Target, a CHY-type domain-containing protein from Micrococcales: MRDAPLDSHGIRVHGLPIDAETRCVHWNGPSDVVAIRFHCCDRFYPCHDCHEAVADHPSEVWDADEREVHALLCGACGATHAIETYLGVESCPACGAAFNPGCRLHRHLYFG

Starting nanobody, numbered sequentially along its chain: EVQLVESGGGLVQAGGSLRLSCVASGIAISKLRIAWYRQPPGNERDWVATIYKTRIKYADSVKGRFTVSRDNAKNTLYLQMNSLEPEDTATYYCWDSFNNIWGQGTLVTVSS

The predicted pose of the binder on its target:
């Protein structure tokens, strides 16, 4: 697959996003408004499948001592959050947008 | 209260070299996960390189030409840019990924 980046609130989101709130071809429900900055390349992608579809390198997880990194983008409002903040919430602390609860099952793909 | 200030930008001919500095205040630079980004005229910021502890990562477009180093006594991060090309023309920023702090940027112009 070829990278098809879109901007979300002035932040470039790589992969296969389909709108400015960071929904992608893989995850496009109302609550799919999260993009993750990847440890391997410091780029935002809407999901792990997006990274694997377009990147020329394998993904890497964030280490447990890196949880202060602002690696979470809320596509609904453009705020970024620390990993530690994201892991402790169910909605965006800045705008209140609900995050897809199913994302808990995929945290191991992003965070160590 | 953490601040980052970039310097060292200027006009250079293609094939030339520049060294950029990023001086940190308010925190020891040795404790930061810090990155260089660049914003070409009319484009979005793009990742260049990251240093954390002893690990340094580079974007593919700069590997072999750019080198990151750190001087903890001067609380300063350096970006040595060699074999510069016109597409390296950009405003260069350093970013503290733990505190989400950006510097003001330093302009690099590479003439052909």
């Amino acid at each position: 697959m070829r990278d098809a980046p879109l901007d979300s609130h002035g932040i470039r989101v790589h992969g296969l996003p389909i709108d400015a709130e960071t929904r992608c071809v893989h995850w496009n429900g109302p609550s799919d408004v999260v993009a993750i900055r990847f440890h391997c390349c410091d780029r935002f992608y809407p999901c792990h499948d997006c990274h694997e579809a377009v990147a020329d390198h394998p993904s890497e997880v964030w280490d447990a001592d890196e949880r202060e990194v602002h690696a979470l983008l809320c596509g609904a409002c453009g705020a970024t959050h620390a990993i530690e903040t994201y892991l402790g919430v169910e909605s965006c602390p800045a705008c209140g947008a609900a995050f897809n609860p199913g994302c808990r099952l995929h945290r191991h793909l992003y965070f160590g | 209260e953490v601040q980052l200030v970039e310097s060292g930008g200027g006009l250079v001919q293609a094939g030339g070299s520049l060294r950029l500095s990023c001086v940190a205040s308010g925190i020891a630079i040795s404790k930061l996960r810090i990155a260089w980004y660049r914003q070409p005229p009319g484009n979005e910021r793009d990742w260049v390189a990251t240093i954390y502890k002893t690990r340094i990562k580079y974007a593919d477009s700069v590997k072999g030409r750019f080198t990151v180093s750190r001087d903890n006594a001067k609380n300063t991060l350096y970006l040595q840019m060699n074999s510069l090309e016109p597409e390296d023309t950009a405003t260069y920023y350093c970013w503290d990924s733990f505190n989400n702090i950006w510097g003001q940027g330093t302009l690099v112009t590479v003439s052909s």

All structures and binding outcomes here are predicted from models of the complex, not measured.

## Mutant 1

The binder's S97, in CDR3, rests against target V69 and shares a backbone hydrogen bond with target H70. What does S97D do?

Prediction: Predicted binding is reduced, and the starting design remains the current lead. The mutant cannot be placed reliably, but a charge probably sits poorly beside hydrophobic V69.

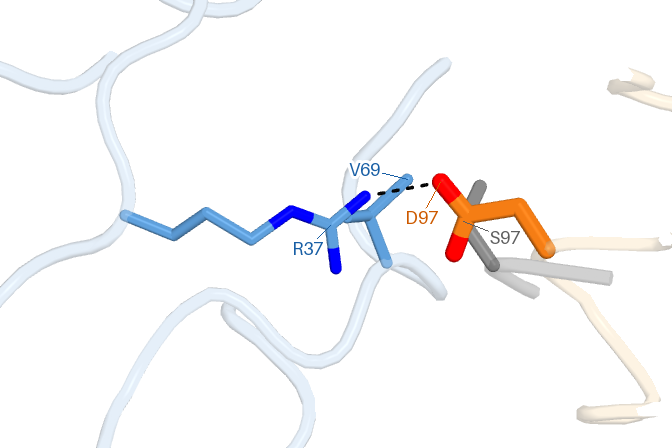
S97D near target R37 and V69, with the old side chain gray, the new one orange and target residues blue. Here and below, any dashes link polar atoms that lie close in one sampled model; the text follows the consensus of the predictions, so the two can differ.

## Mutant 2

K57 in CDR2 grazes target H39 and C40, while N99 in CDR3 has no consistent partner. How does K57R+N99R fare?

Prediction: The pair is predicted to stabilize the complex and becomes the current lead. R57 lies against target H39 and forms a salt bridge with target E60, while R99 stays unengaged. Elsewhere, binder F98 gains contact with target E66. The new salt bridge is a plausible cause, though this mutant cannot separate the two edits.

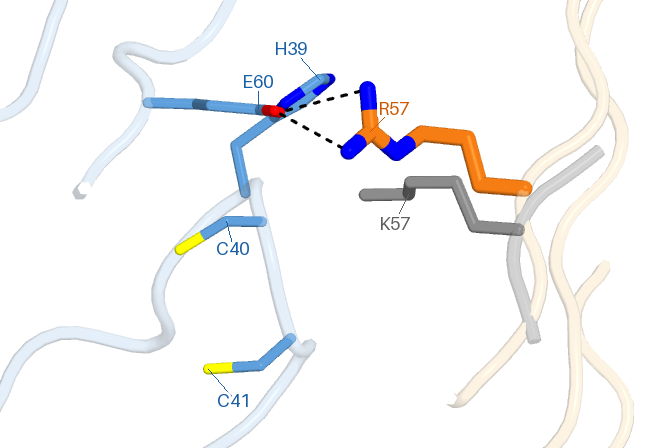
K57R with target H39, C40, C41 and E60.

## Mutant 3

The ring of F98 in CDR3 nestles against target E66, E68 and V69. What follows from F98R?

Prediction: Predicted binding is greatly reduced, and no dependable arrangement emerges. Although the glutamates might seem to invite a positive charge, the site appears to prefer a broad nonpolar ring.

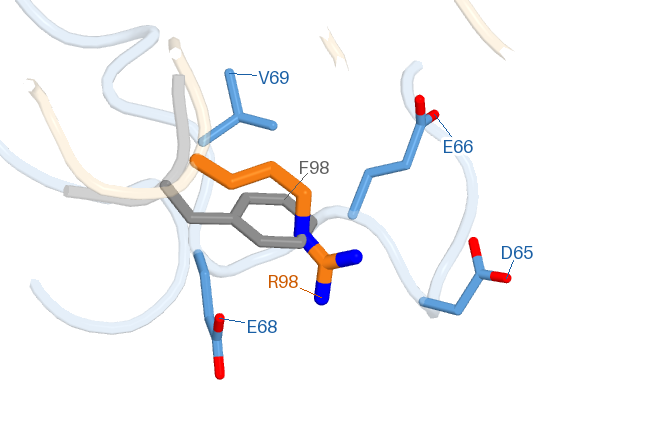
F98R beside target D65, E66, E68 and V69.

## Mutant 4

A35 in CDR1 makes no lasting target contact, whereas binder R57 engages target H39 and E60. What is the effect of A35H+R57Y?

Prediction: These edits are predicted to destabilize the complex strongly, leaving its geometry uncertain. Tyrosine cannot form the salt bridge, and histidine may crowd the space around position 35. Either could be responsible.

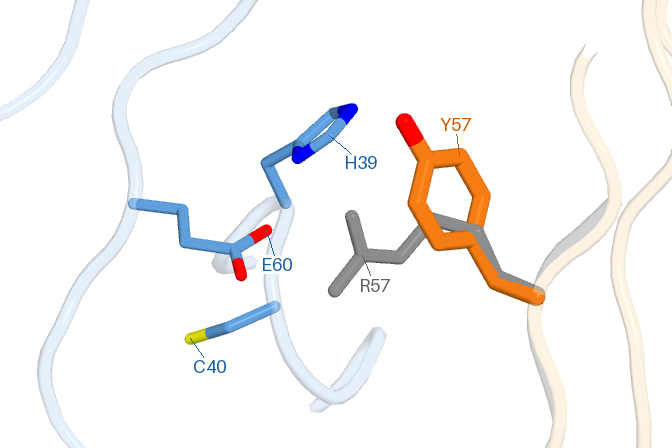
R57Y laid onto the earlier design's pose, near target H39, C40 and E60.

## Mutant 5

A59 in CDR2 has no regular contact with the target. How does A59Q compare with the current lead?

Prediction: Predicted binding is improved, and the edit is carried forward. Q59 leans on target R43 and hydrogen-bonds to it, suggesting that the longer polar side chain reaches a partner alanine cannot. Other contacts shift too: binder R33 trades a salt bridge with target E66 for one with target D42.

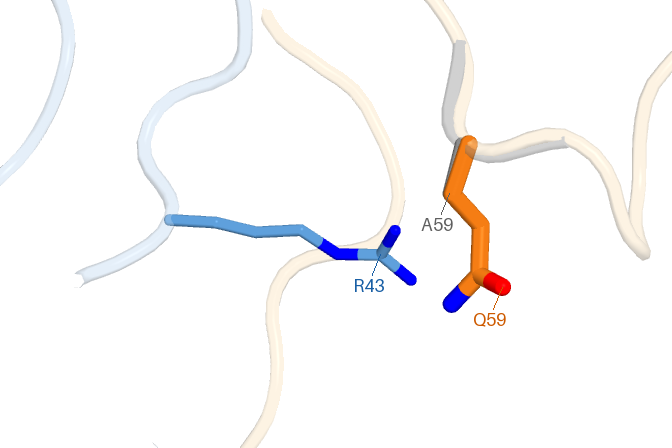
A59Q and target R43, with the old binder laid onto the new pose.

## Mutant 6

R33 in CDR1 now forms a salt bridge with target D42 and lies against target W62. What happens with R33S?

Prediction: Predicted binding is sharply reduced. The binder's placement is unclear, but small, neutral serine presumably supplies neither the charge for D42 nor the reach for W62.

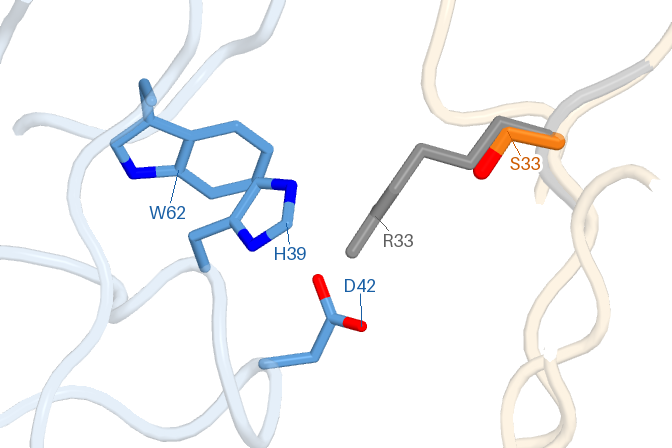
R33S superimposed on the earlier design's pose, with target H39, D42 and W62.

## Mutant 7

T50 in CDR2 hydrogen-bonds to target D42. How does the complex respond to T50H?

Prediction: The edit is predicted to destabilize it severely, and no trustworthy binding mode is found. Histidine can also form hydrogen bonds, but its ring may be too bulky where threonine's hydroxyl fits.

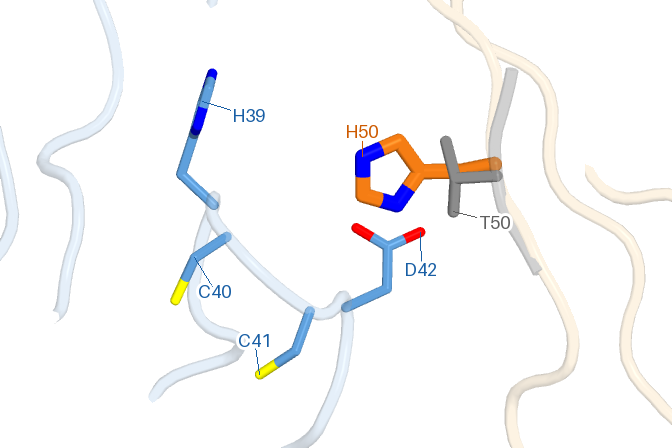
T50H alongside target H39, C40, C41 and D42.

## Mutant 8

R33N puts an amide in place of the CDR1 arginine that touches target D42 and W62. What is the result?

Prediction: Predicted binding is greatly reduced. N33 hydrogen-bonds to target R37 and touches target V69, while binder Y37 loses its hydrogen bond to target R37. The new contacts apparently cannot replace arginine's charge pairing and its contact with the tryptophan.

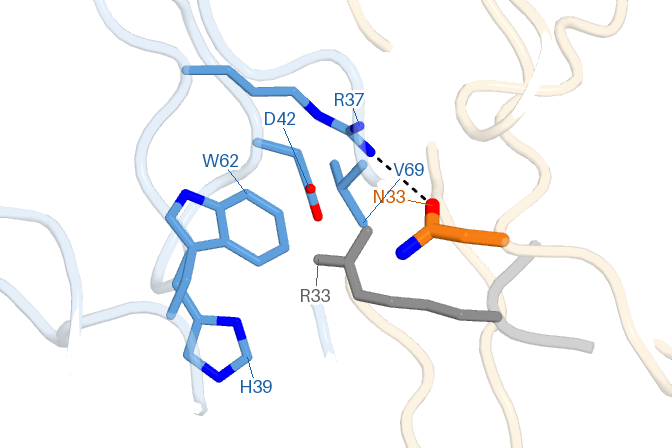
R33N among target R37, H39, D42, W62 and V69.

## Mutant 9

N100 in CDR3 sits against target H70 and hydrogen-bonds to it. What does N100H bring?

Prediction: A large destabilization is predicted, with no settled position for the binder. The larger ring may be unable to reproduce asparagine's hydrogen-bond geometry.

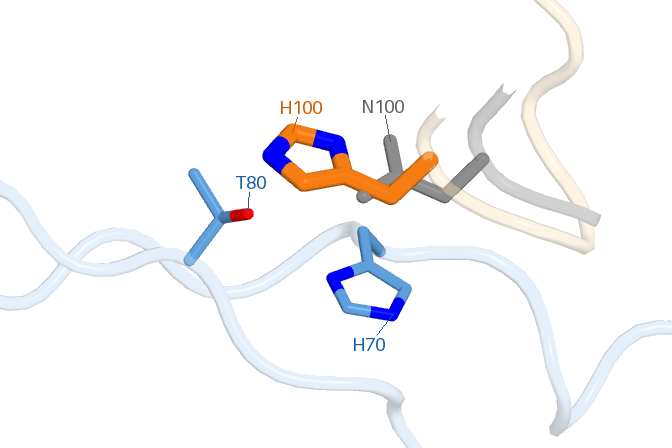
N100H next to target H70 and T80.

## Mutant 10

N100Q keeps the amide of the binder residue that meets target H70, but adds a methylene group. How does it fare?

Prediction: Here too, predicted binding is much reduced, and the new contacts are uncertain. Together with the histidine result, this suggests that the site is sensitive to side-chain size as well as polarity.

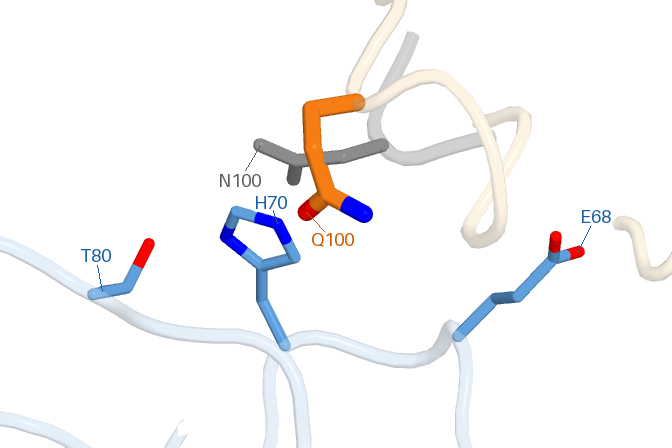
N100Q with target E68, H70 and T80.

## Mutant 11

In the current lead, Y52 of CDR2 only brushes target E66. What does Y52Q do?

Prediction: It is predicted to destabilize the complex greatly, and the binder has no reliable orientation. So faint a contact does not explain the loss, although the ring might help shape the loop.

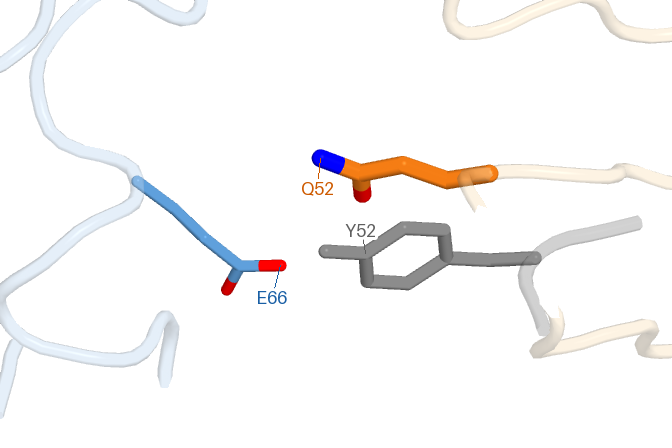
Y52Q near target E66.

## Mutant 12

S97 in CDR3 still rests against target V69. What happens when S97A removes its hydroxyl?

Prediction: Predicted binding is improved, making this mutant the current lead. A97 touches the same valine, so no new partner explains the gain. A small nonpolar group may simply suit that surface, which would also fit the loss with aspartate.

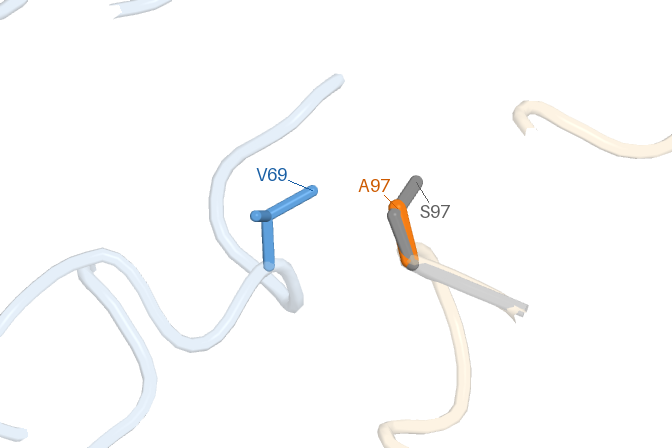
S97A beside target V69.

## Mutant 13

Binder R33 contacts target D42, W62 and the backbone of H39. Binder R57 pairs with target E60 and hydrogen-bonds to the backbone of target C40. What follows from R33Q+R57G?

Prediction: Predicted binding is heavily reduced, with no clear docking arrangement. Removing both positive charges probably leaves their acidic partners less well matched, though each edit's share is unknown.

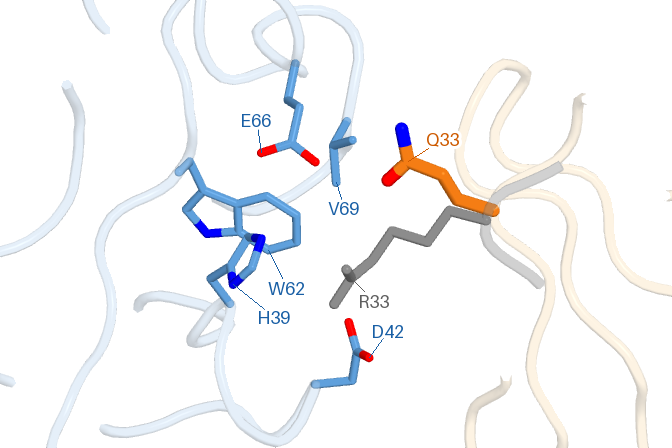
R33Q laid onto the earlier design's pose, with target H39, D42, W62, E66 and V69.

## Mutant 14

R33F places an aromatic ring where the binder's arginine meets target H39, D42 and W62. What is its effect?

Prediction: Strong destabilization is predicted, and the mutant's contacts cannot be assigned. Phenylalanine could in principle stack with tryptophan, but it offers no salt bridge or side-chain hydrogen bond, which likely matters more here.

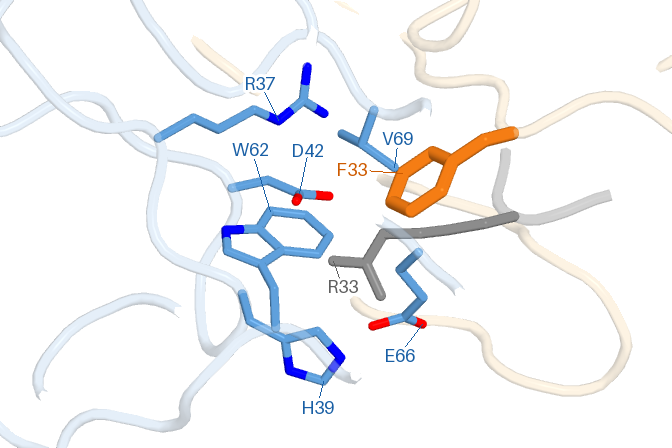
R33F among target R37, H39, D42, W62, E66 and V69.

## Mutant 15

Q59 in CDR2 hydrogen-bonds to target R43, and W95 in CDR3 lies against target R37. How does Q59R+W95Y compare?

Prediction: Predicted binding is far below that of the current lead, and the complex is poorly defined. R59 might repel target R43, and tyrosine offers target R37 a smaller aromatic face. Neither edit is tested alone.

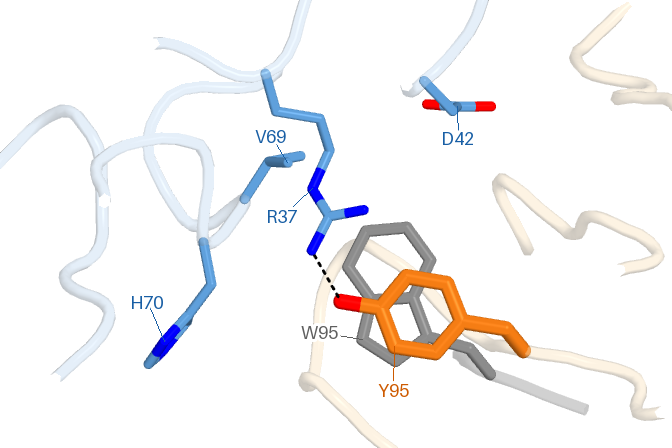
W95Y with target R37, D42, V69 and H70.

## Mutant 16

Binder R57 engages target C40 and E60. What happens when R57K restores the original lysine?

Prediction: The reversal is predicted to destabilize the complex. K57 only skims target H39, C40 and E60. With binder R99 still present, this isolates a benefit of arginine at position 57, probably because its broad guanidinium group can reach the backbone and the carboxylate together.

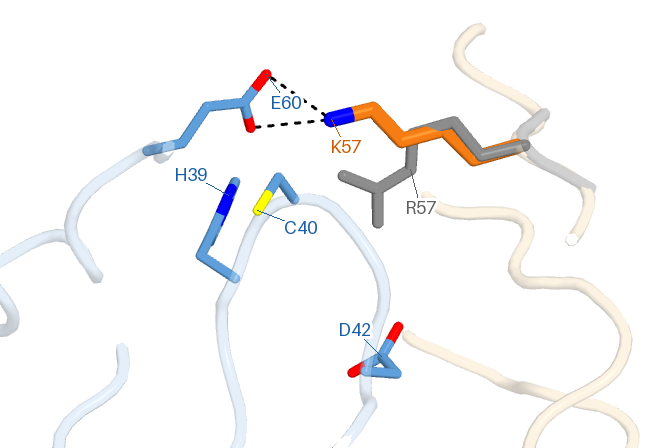
R57K near target H39, C40, D42 and E60.

## Mutant 17

R55 and R57 in CDR2 both form salt bridges with target E60, and R57 also holds target C40. What does R55G+R57Y do?

Prediction: Predicted binding is greatly reduced. G55 has no stable contact, Y57 scarcely reaches the target, and binder R45 in the framework loses its backbone hydrogen bonds to target G10 and R12. Losing the charges around E60 may loosen the wider interface.

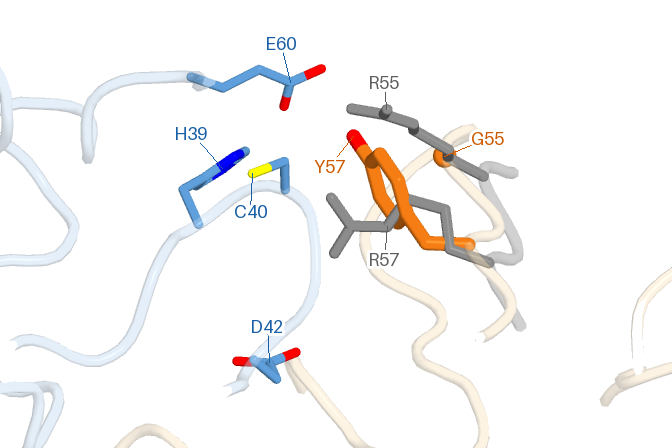
R55G+R57Y with target H39, C40, D42 and E60.

## Mutant 18

F98 in CDR3 spans target E66, E68 and V69. What is the outcome of F98S?

Prediction: This edit is predicted to destabilize the complex severely. S98 keeps only the contact with target E68. As with arginine at this position, the likely cost is the loss of the ring's packing surface.

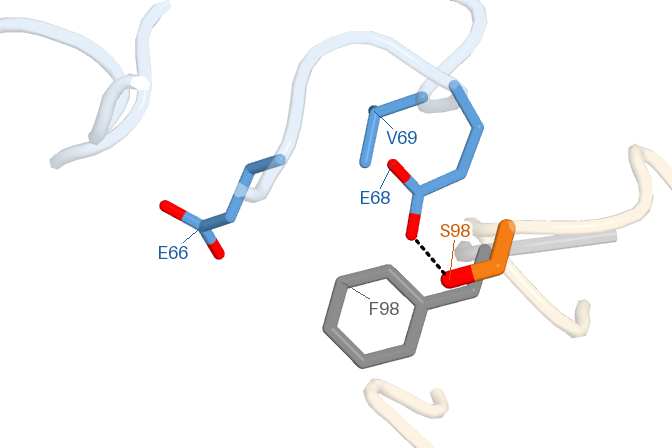
F98S beside target E66, E68 and V69.

## Mutant 19

Binder R33 meets target H39, D42 and W62, while binder R57 meets target C40 and E60. How does R33K+R57W fare?

Prediction: Predicted binding is sharply reduced, and no convincing placement results. Lysine keeps the charge but lacks arginine's flat hydrogen-bonding group, and tryptophan cannot form a salt bridge. Either change, or both, could explain the loss.

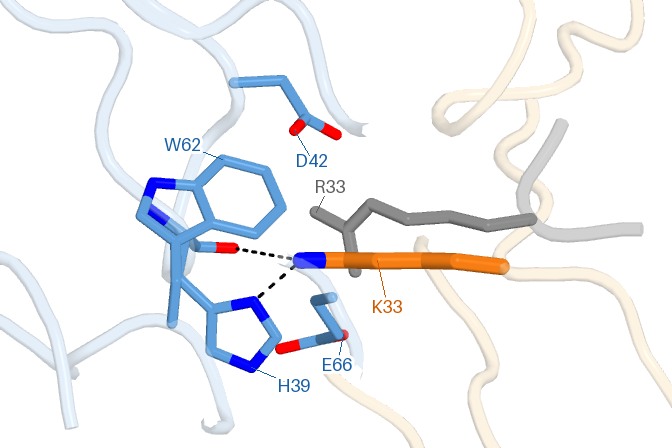
R33K near target H39, D42, W62 and E66.

## What this target wants

The best design carries K57R+A59Q+S97A+N99R. Its predicted binding is greatly improved over the start, and its interface is modelled with confidence.

Final sequence: EVQLVESGGGLVQAGGSLRLSCVASGIAISKLRIAWYRQPPGNERDWVATIYKTRIRYQDSVKGRFTVSRDNAKNTLYLQMNSLEPEDTATYYCWDAFRNIWGQGTLVTVSS

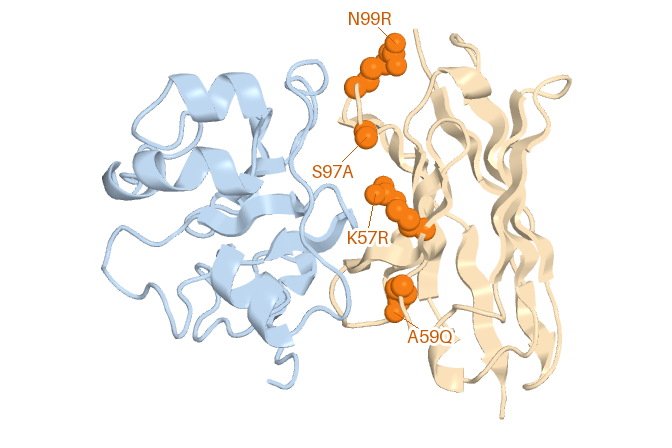
The whole final complex, with the target pale blue, the binder pale orange and side chains that differ from the start as orange spheres.

The predictions favor arginines facing the target's acidic residues: binder R33 at target D42 and W62, and binder R57 at target C40 and E60. Binder R55 also pairs with E60, though it is never changed alone. Neutral polar side chains of suitable length appear to complete this surface, with binder T50 at target D42, binder Q59 at target R43 and binder N100 at target H70.

Around target V69, the models prefer a small nonpolar residue at binder position 97 and an aromatic ring at 98. Binder W95 covers target R37, and framework residues Y37 and E44 through W47 add contacts, but their individual value is untested, as is that of binder R99.

On the binder, the predictions argue against replacing R33 or R57, putting an acid at 97, enlarging T50 or N100, or giving up the rings of Y52 and F98. Even conservative edits such as R57K and N100Q reduce predicted binding, so shape and reach seem to matter alongside charge and polarity.